Interviewer: The target is a DUF177 domain-containing protein from Helicobacter: MKLEMRKIASNVPKKISLEYEGVSLEGEVVRLNGKIFRLNARIKGELMLVCSLSGKEFKRQIDEPLVLHVSDGVWDMQSQSLGFDNLDVIESFNGFIDLSEILRSEVESIKLDYHYTD

The starting nanobody, numbered sequentially along its chain, is: EVQLLESGGGEVQPGGSLRLSCAASGFTFSSFLMSWYRQAPGKQREWVSTIGIFGITLYAESVKGRFTISRDNAKNTLYLQMSSLRAEDTAVYYCAAAKIVDGVVDIENEDDYDYWGQGTLVTVKP

Computed backbone of the complex, before any changes:
């Protein structure tokens, strides 16, 4: 399911919960201004990872904050007055925030990181 | 048959404490997001607190710091520990369950919940 940006009012955070492959994302989306939204959430669960040293599969507990921003359209220089790094800004061009894709992308990013069992 | 049965309601003085329970049966409790809602006399039902399938908790601003939600998956039971109770906490409290597999739950939208209890009354006396 996707959140429709025009239905997220200032001062009224949208509280959400979802799950992907044994990991939940729970928190809220808030409108910061006419273009920018913040996802302020926590991801928690258990993932099957591959040890970077041995190549063997192992299970790892995940319990991390997830804070990122979504722009309604192009993120540009004028938005820098909000004081955050462009690396944390996702541009959306269809008027929606795709929470399922955000969670999927975070889970896949964790799987691609360097991991150790010892 | 799915059941959610609340208990633990009652009368309490301001500043007092109560612990609500919700016994669940007829579904896989550990796979459901669980919430408490409440309805004060003459008002719309409102969200109070949520606990996810992995224990992440969320609270309405009006109860943050005073209420603690928890779950015991081995006992199929949801809890709400209420402290520092105020007159405005007087309401019927409802337990609600939502399935979240491959979907997004709007926690404050009653229509996203699959199962509801009958409620338990909490009265905070002056």
């Amino acid at each position: 399911m996707k959140l429709e940006m025009r239905k997220i009012a200032s001062n009224v955070p949208k509280k959400i919960s979802l799950e992907y492959e044994g990991v939940s994302l729970e928190g809220e989306v808030v409108r910061l201004n006419g273009k920018i939204f913040r996802l302020n959430a926590r991801i928690k669960g258990e993932l099957m990872l591959v040890c970077s040293l041995s190549g063997k599969e192992f299970k790892r507990q995940i319990d991390e904050p997830l804070v990122l921003h979504v722009s309604d359209g192009v993120w540009d220089m004028q938005s820098q007055s909000l004081g955050f790094d462009n690396l944390d800004v996702i541009e959306s061009f269809n008027g929606f925030i795709d929470l399922s894709e955000i969670l999927r992308s975070e889970v896949e990013s964790i799987k691609l990181d360097y991991h150790y069992t010892d | 048959e799915v059941q959610l049965l609340e208990s633990g309601g009652g009368e309490v003085q301001p500043g007092g404490s109560l612990r609500l329970s919700c016994a669940a049966s007829g579904f896989t409790f550990s796979s459901f997001l669980m919430s408490w809602y409440r309805q004060a006399p003459g008002k719309q039902r409102e969200w109070v607190s949520t606990i996810g399938i992995f224990g992440i908790t969320l609270y309405a601003e009006s109860v943050k710091g005073r209420f603690t939600i928890s779950r015991d998956n081995a006992k199929n039971t949801l809890y709400l520990q209420m402290s520092s109770l105020r007159a405005e906490d007087t309401a019927v409290y409802y337990c609600a369950a939502a399935k979240i597999v491959d979907g997004v739950v709007d926690i404050e939208n009653e229509d996203d919940y699959d199962y509801w209890g009958q409620g338990t009354l909490v009265t905070v006396k002056p």

Designer: Every structure and outcome here is computed, with nothing measured in a lab.

Interviewer: What happens in the trial that changes binder leucine 58 to alanine?

Designer: Predicted binding is greatly reduced. Leu58, in the CDR2 loop, only grazes target Gly27, yet with alanine the binder has no reliable placement. So light a contact doesn't explain the loss.

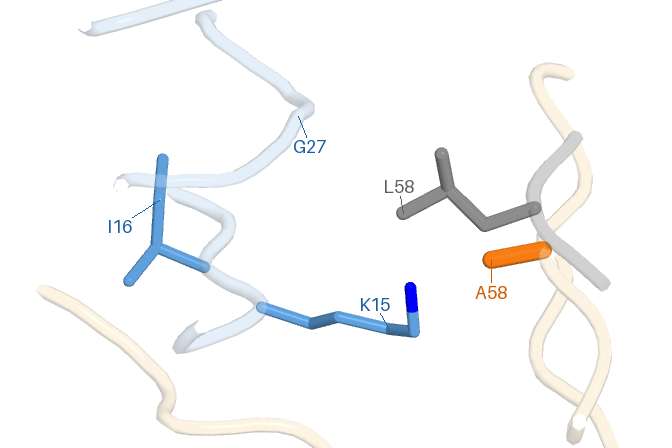
Leucine 58 to alanine, with the old side chain gray, the new one orange, and target Lys15, Ile16 and Gly27 blue. Only one of the repeated predictions is pictured each time, with dashes for its possible hydrogen bonds; the text goes by what most predictions agree on, which may be fewer bonds.

Interviewer: And binder glycine 52 to alanine?

Designer: It ranks lower, with no dependable pose. Gly52, in CDR2, just brushes target Glu26. There may be little room for a side chain, or the loop may need glycine's flexibility.

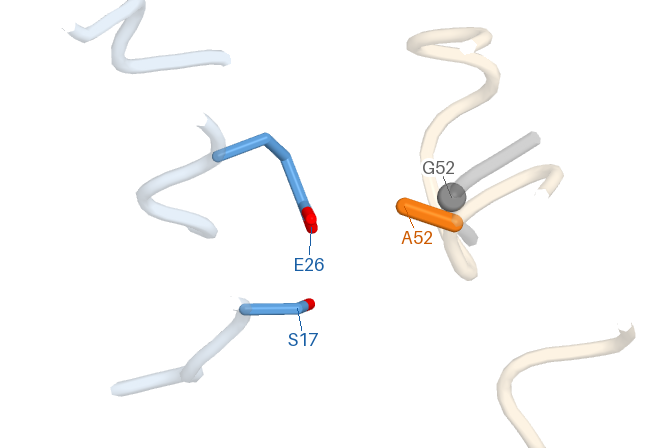
Glycine 52 to alanine, beside target Ser17 and Glu26.

Interviewer: What about glycine 52 to arginine with valine 104 to tryptophan?

Designer: That is a large predicted loss. Val104, in CDR3, sits against a hydrophobic patch of target Met1, Ile16, Leu18 and Leu99. The variant's placement is uncertain, and either bulky replacement could crowd the interface.

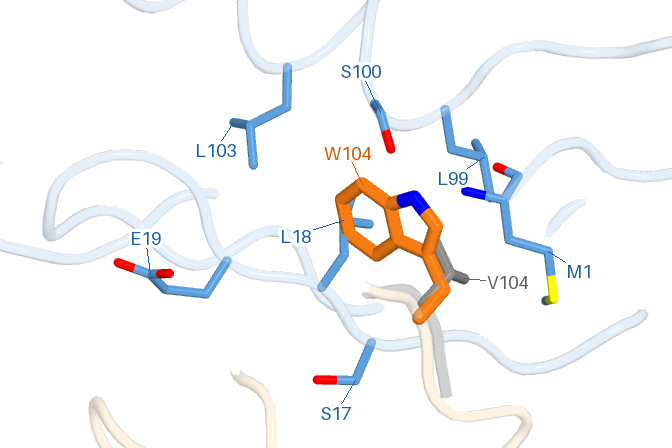
Valine 104 to tryptophan, laid onto the earlier pose near target Met1, Leu18 and Leu99.

Interviewer: How does binder aspartate 106 to tryptophan fare?

Designer: It is expected to reduce affinity. Asp106, in CDR3, forms a salt bridge with target Lys14. Tryptophan is large and uncharged, which may matter, though no trustworthy pose shows its contacts.

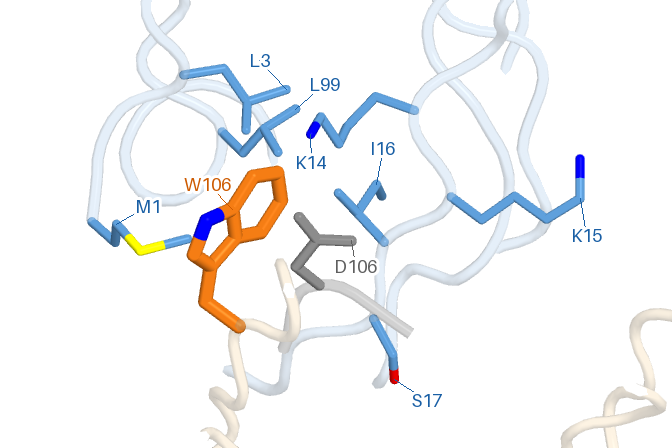
Aspartate 106 to tryptophan, overlaid on the earlier pose near target Leu3 and Lys14.

Interviewer: And binder isoleucine 107 to phenylalanine?

Designer: It ranks far lower. Ile107, in CDR3, makes a backbone hydrogen bond with target Lys15 and lies along the strand from Lys15 to Ser17. The variant has no convincing pose; a rigid ring may fit that strand poorly.

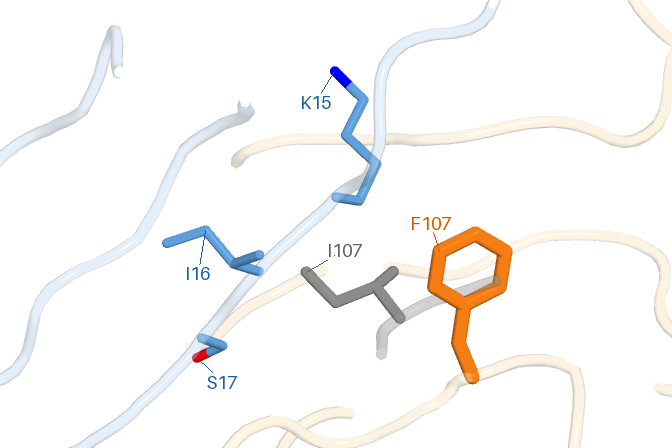
Isoleucine 107 to phenylalanine, beside target Lys15, Ile16 and Ser17.

Interviewer: What of isoleucine 107 to glycine with glutamate 108 to arginine?

Designer: The pair is predicted to be very harmful, leaving the placement unresolved. Glycine removes the side chain lying along the strand, while arginine puts a positive charge where Glu108 touched target Lys15. Either could be responsible.

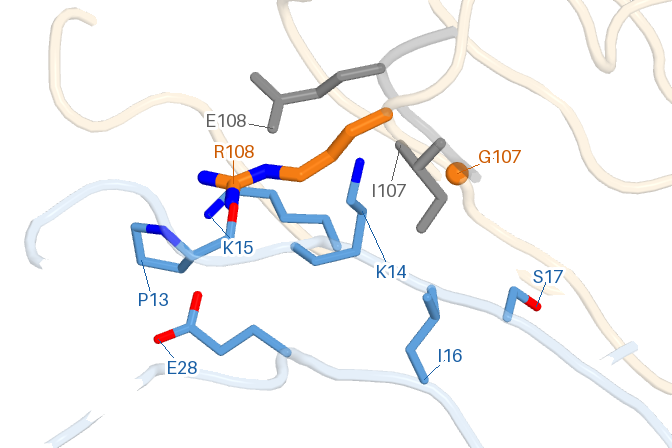
Isoleucine 107 to glycine and glutamate 108 to arginine, laid onto the earlier pose by target Lys15, Ile16 and Ser17.

Interviewer: And valine 104 to phenylalanine with glutamate 108 to tryptophan?

Designer: Predicted binding is sharply reduced. Aromatic rings replace binder residues that met the hydrophobic patch and target Lys15. Excess bulk is plausible, but there is no reliable pose, and neither replacement is tested alone.

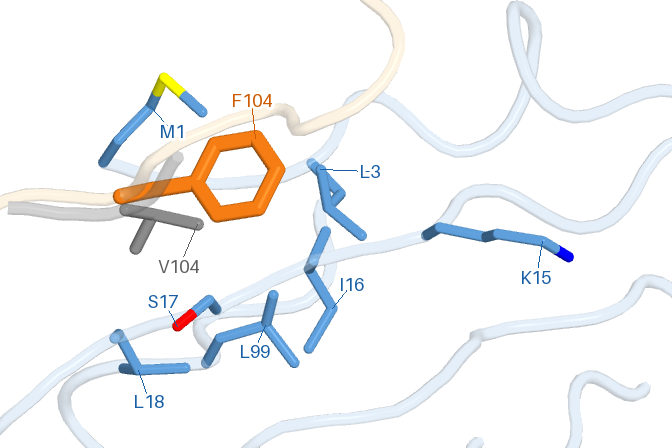
Valine 104 to phenylalanine, overlaid on the earlier pose near target Met1, Ile16, Leu18 and Leu99.

Interviewer: What does binder aspartate 106 to glutamate do?

Designer: It gives a large predicted loss, with no settled placement. Glutamate keeps the charge that paired with target Lys14 but is one carbon longer, so charge alone seems insufficient in this design.

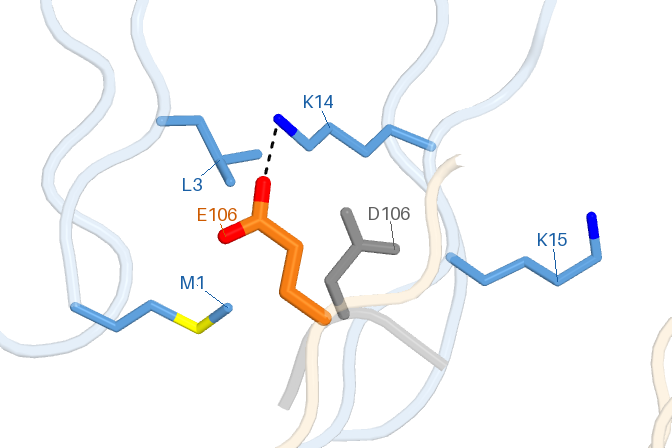
Aspartate 106 to glutamate, near target Leu3 and Lys14.

Interviewer: And binder phenylalanine 54 to leucine?

Designer: It ranks lower, so the start remains the best design so far. Phe54, in CDR2, covers target Gly22, Val23, Ser24, Lys44 and Gly45. Leucine's contacts are uncertain, but a flat ring may suit this surface better than a branched chain.

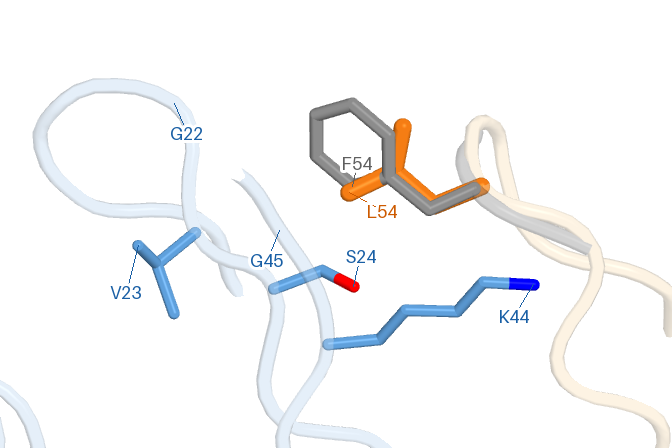
Phenylalanine 54 to leucine, beside target Gly22, Ser24 and Lys44.

Interviewer: What about phenylalanine 54 to histidine?

Designer: Predicted binding is improved, and His54 is carried forward. It still rests against target Ser24, Lys44 and Gly45, and its backbone still bonds to Lys44. Packing with Gly22 and Val23 gives way to a hydrogen bond to the Gly22 backbone, suggesting that a polar ring suits this spot.

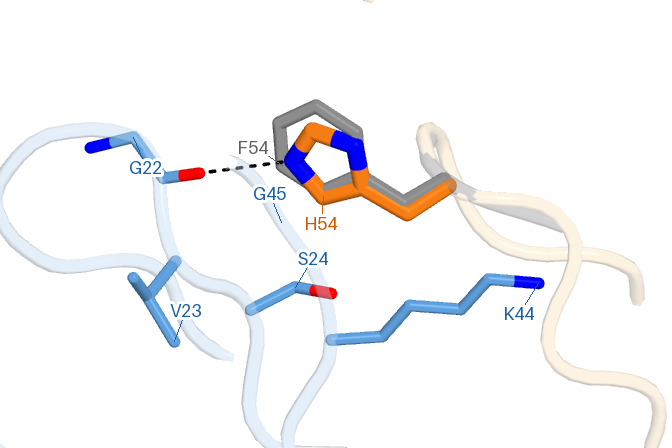
Phenylalanine 54 to histidine, beside target Gly22, Ser24 and Lys44.

Interviewer: And binder isoleucine 100 to proline?

Designer: It is expected to enhance affinity, and joins His54 in the best design so far. This CDR3 position keeps its packing against target Leu18 and Glu19 and adds a hydrogen bond between its backbone and Glu19's. Binder Ile53 and Val101 now meet Glu19 too, while Leu58 eases off target Gly27. Proline may hold the loop in a favorable shape.

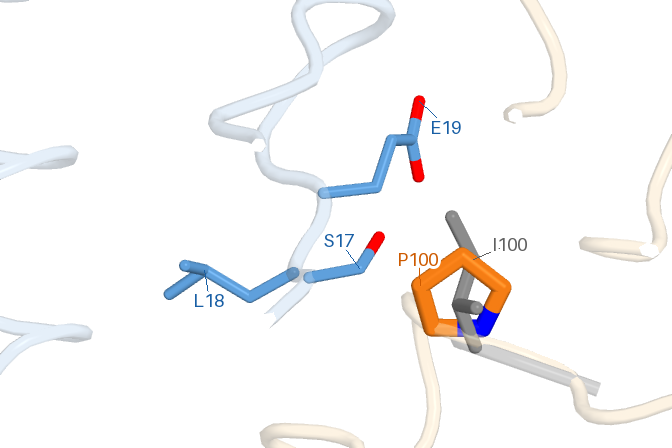
Isoleucine 100 to proline, along target Ser17, Leu18 and Glu19.

Interviewer: How does binder glycine 52 to histidine compare with that design?

Designer: It ranks far lower and cannot be placed with confidence. Every variant with a side chain here has lost ground, consistent with tight space near target Glu26.

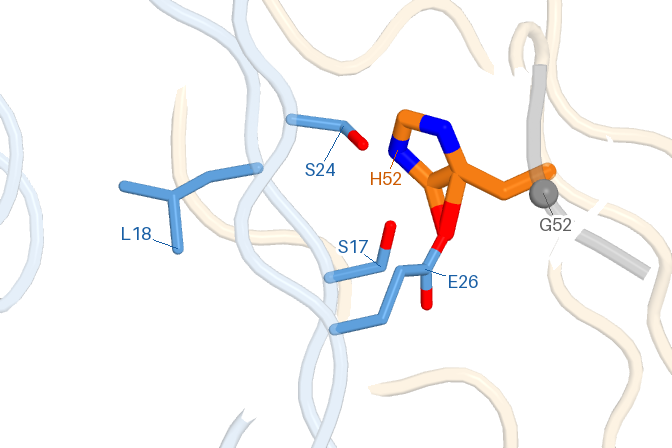
Glycine 52 to histidine, near target Ser17, Ser24 and Glu26.

Interviewer: And isoleucine 56 to tryptophan with leucine 58 to histidine?

Designer: Together they are predicted to be harmful. In CDR2, Trp56 keeps isoleucine's contacts with target Glu26, Arg42 and Lys44, and His58 gains a hydrogen bond to Glu26. However, binder His54 trades its bond to target Gly22 for bonds to Ser24 and the Lys44 backbone, and binder Ile53 leaves target Glu19. That rearrangement may cost more than the new bonds provide.

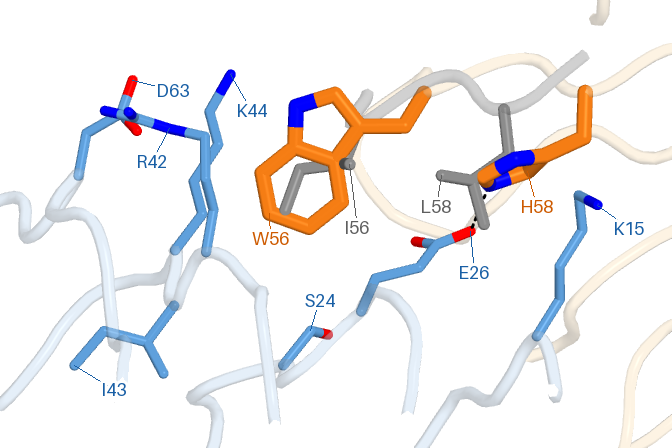
Isoleucine 56 to tryptophan and leucine 58 to histidine, near target Glu26, Arg42 and Lys44.

Interviewer: What about isoleucine 56 to proline?

Designer: It is expected to reduce affinity greatly. Pro56 still meets target Glu26 and Lys44 but no longer reaches Arg42, and binder Val101 loses target Glu19. Proline's shorter reach and constrained backbone may both contribute.

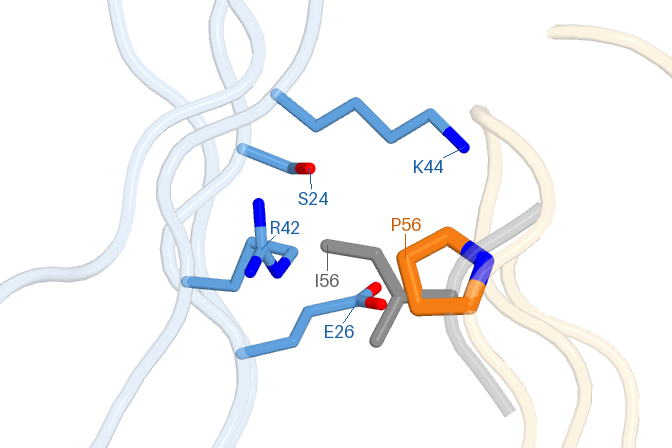
Isoleucine 56 to proline, beside target Glu26, Arg42 and Lys44.

Interviewer: And proline 100 to glutamate with valine 104 to methionine?

Designer: That is a predicted loss. Glu100 hydrogen-bonds to target Ser17 and Ser24, but loses the backbone bond to Glu19 and sits near the like charge of Glu26. Met104 reaches target Leu3 and gives up Leu99. Either replacement may outweigh the added contacts, which include a salt bridge from binder Glu108 to target Lys15.

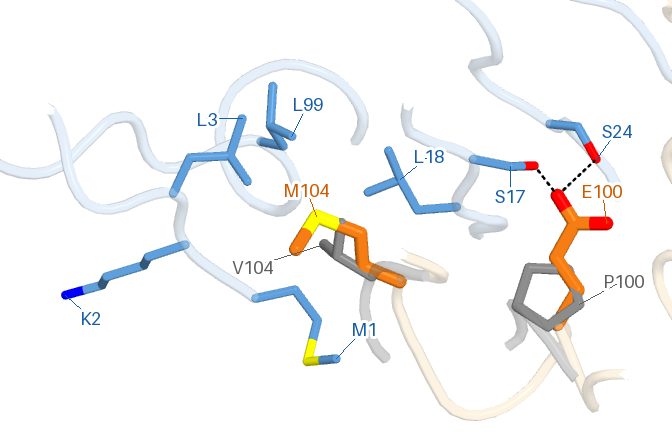
Proline 100 to glutamate and valine 104 to methionine, near target Leu3, Ser17, Ser24 and Leu99.

Interviewer: What about aspartate 106 to glutamate with isoleucine 107 to leucine?

Designer: The pair is a predicted gain, and both are kept. Position 106 exchanges its salt bridge with target Lys14 for packing against Leu3. Leu107 retains the backbone bond to target Lys15 and contact with Lys15 and Ile16, but leaves Ser17. Glutamate alone ranked far lower in the starting design, so its effect seems to depend on Leu107, His54 or Pro100. The contacts don't settle which.

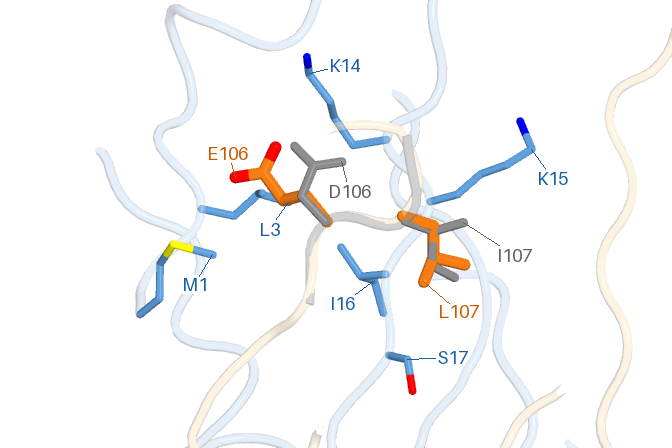
Aspartate 106 to glutamate and isoleucine 107 to leucine, near target Leu3, Lys14, Lys15 and Ile16.

Interviewer: Which design ranks highest overall?

Designer: The one with His54, Pro100, Glu106 and Leu107, whose predicted binding is greatly improved over the start, with a confidently modelled interface: EVQLLESGGGEVQPGGSLRLSCAASGFTFSSFLMSWYRQAPGKQREWVSTIGIHGITLYAESVKGRFTISRDNAKNTLYLQMSSLRAEDTAVYYCAAAKPVDGVVELENEDDYDYWGQGTLVTVKP

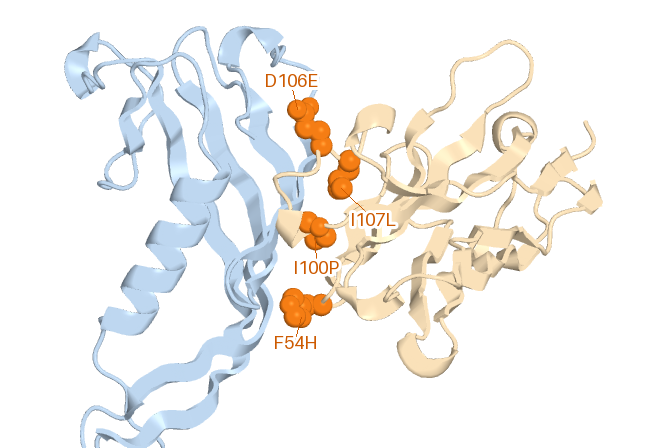
The whole complex, with the target pale blue, the binder pale orange and side chains that differ from the start as orange spheres.

Interviewer: What does this target want from a binder?

Designer: The predictions favor a CDR3 that pairs backbone to backbone with a target strand, through binder positions 100, 105 and 107 meeting Glu19, Ser17 and Lys15. They favor proline at 100, a compact hydrophobic residue such as valine at 104, and an aliphatic one at 107, with glutamate at 106 supported only alongside the other retained replacements. Framework Trp47 also rests against target Lys15.

In CDR2, they favor glycine at 52, a hydrogen-bonding ring at 54, isoleucine at 56 and leucine at 58. They argue against proline at 56, trimming Leu58 to alanine, and large aromatics at the CDR3 positions tried. Added hydrogen bonds don't ensure a predicted gain when existing contacts are disturbed.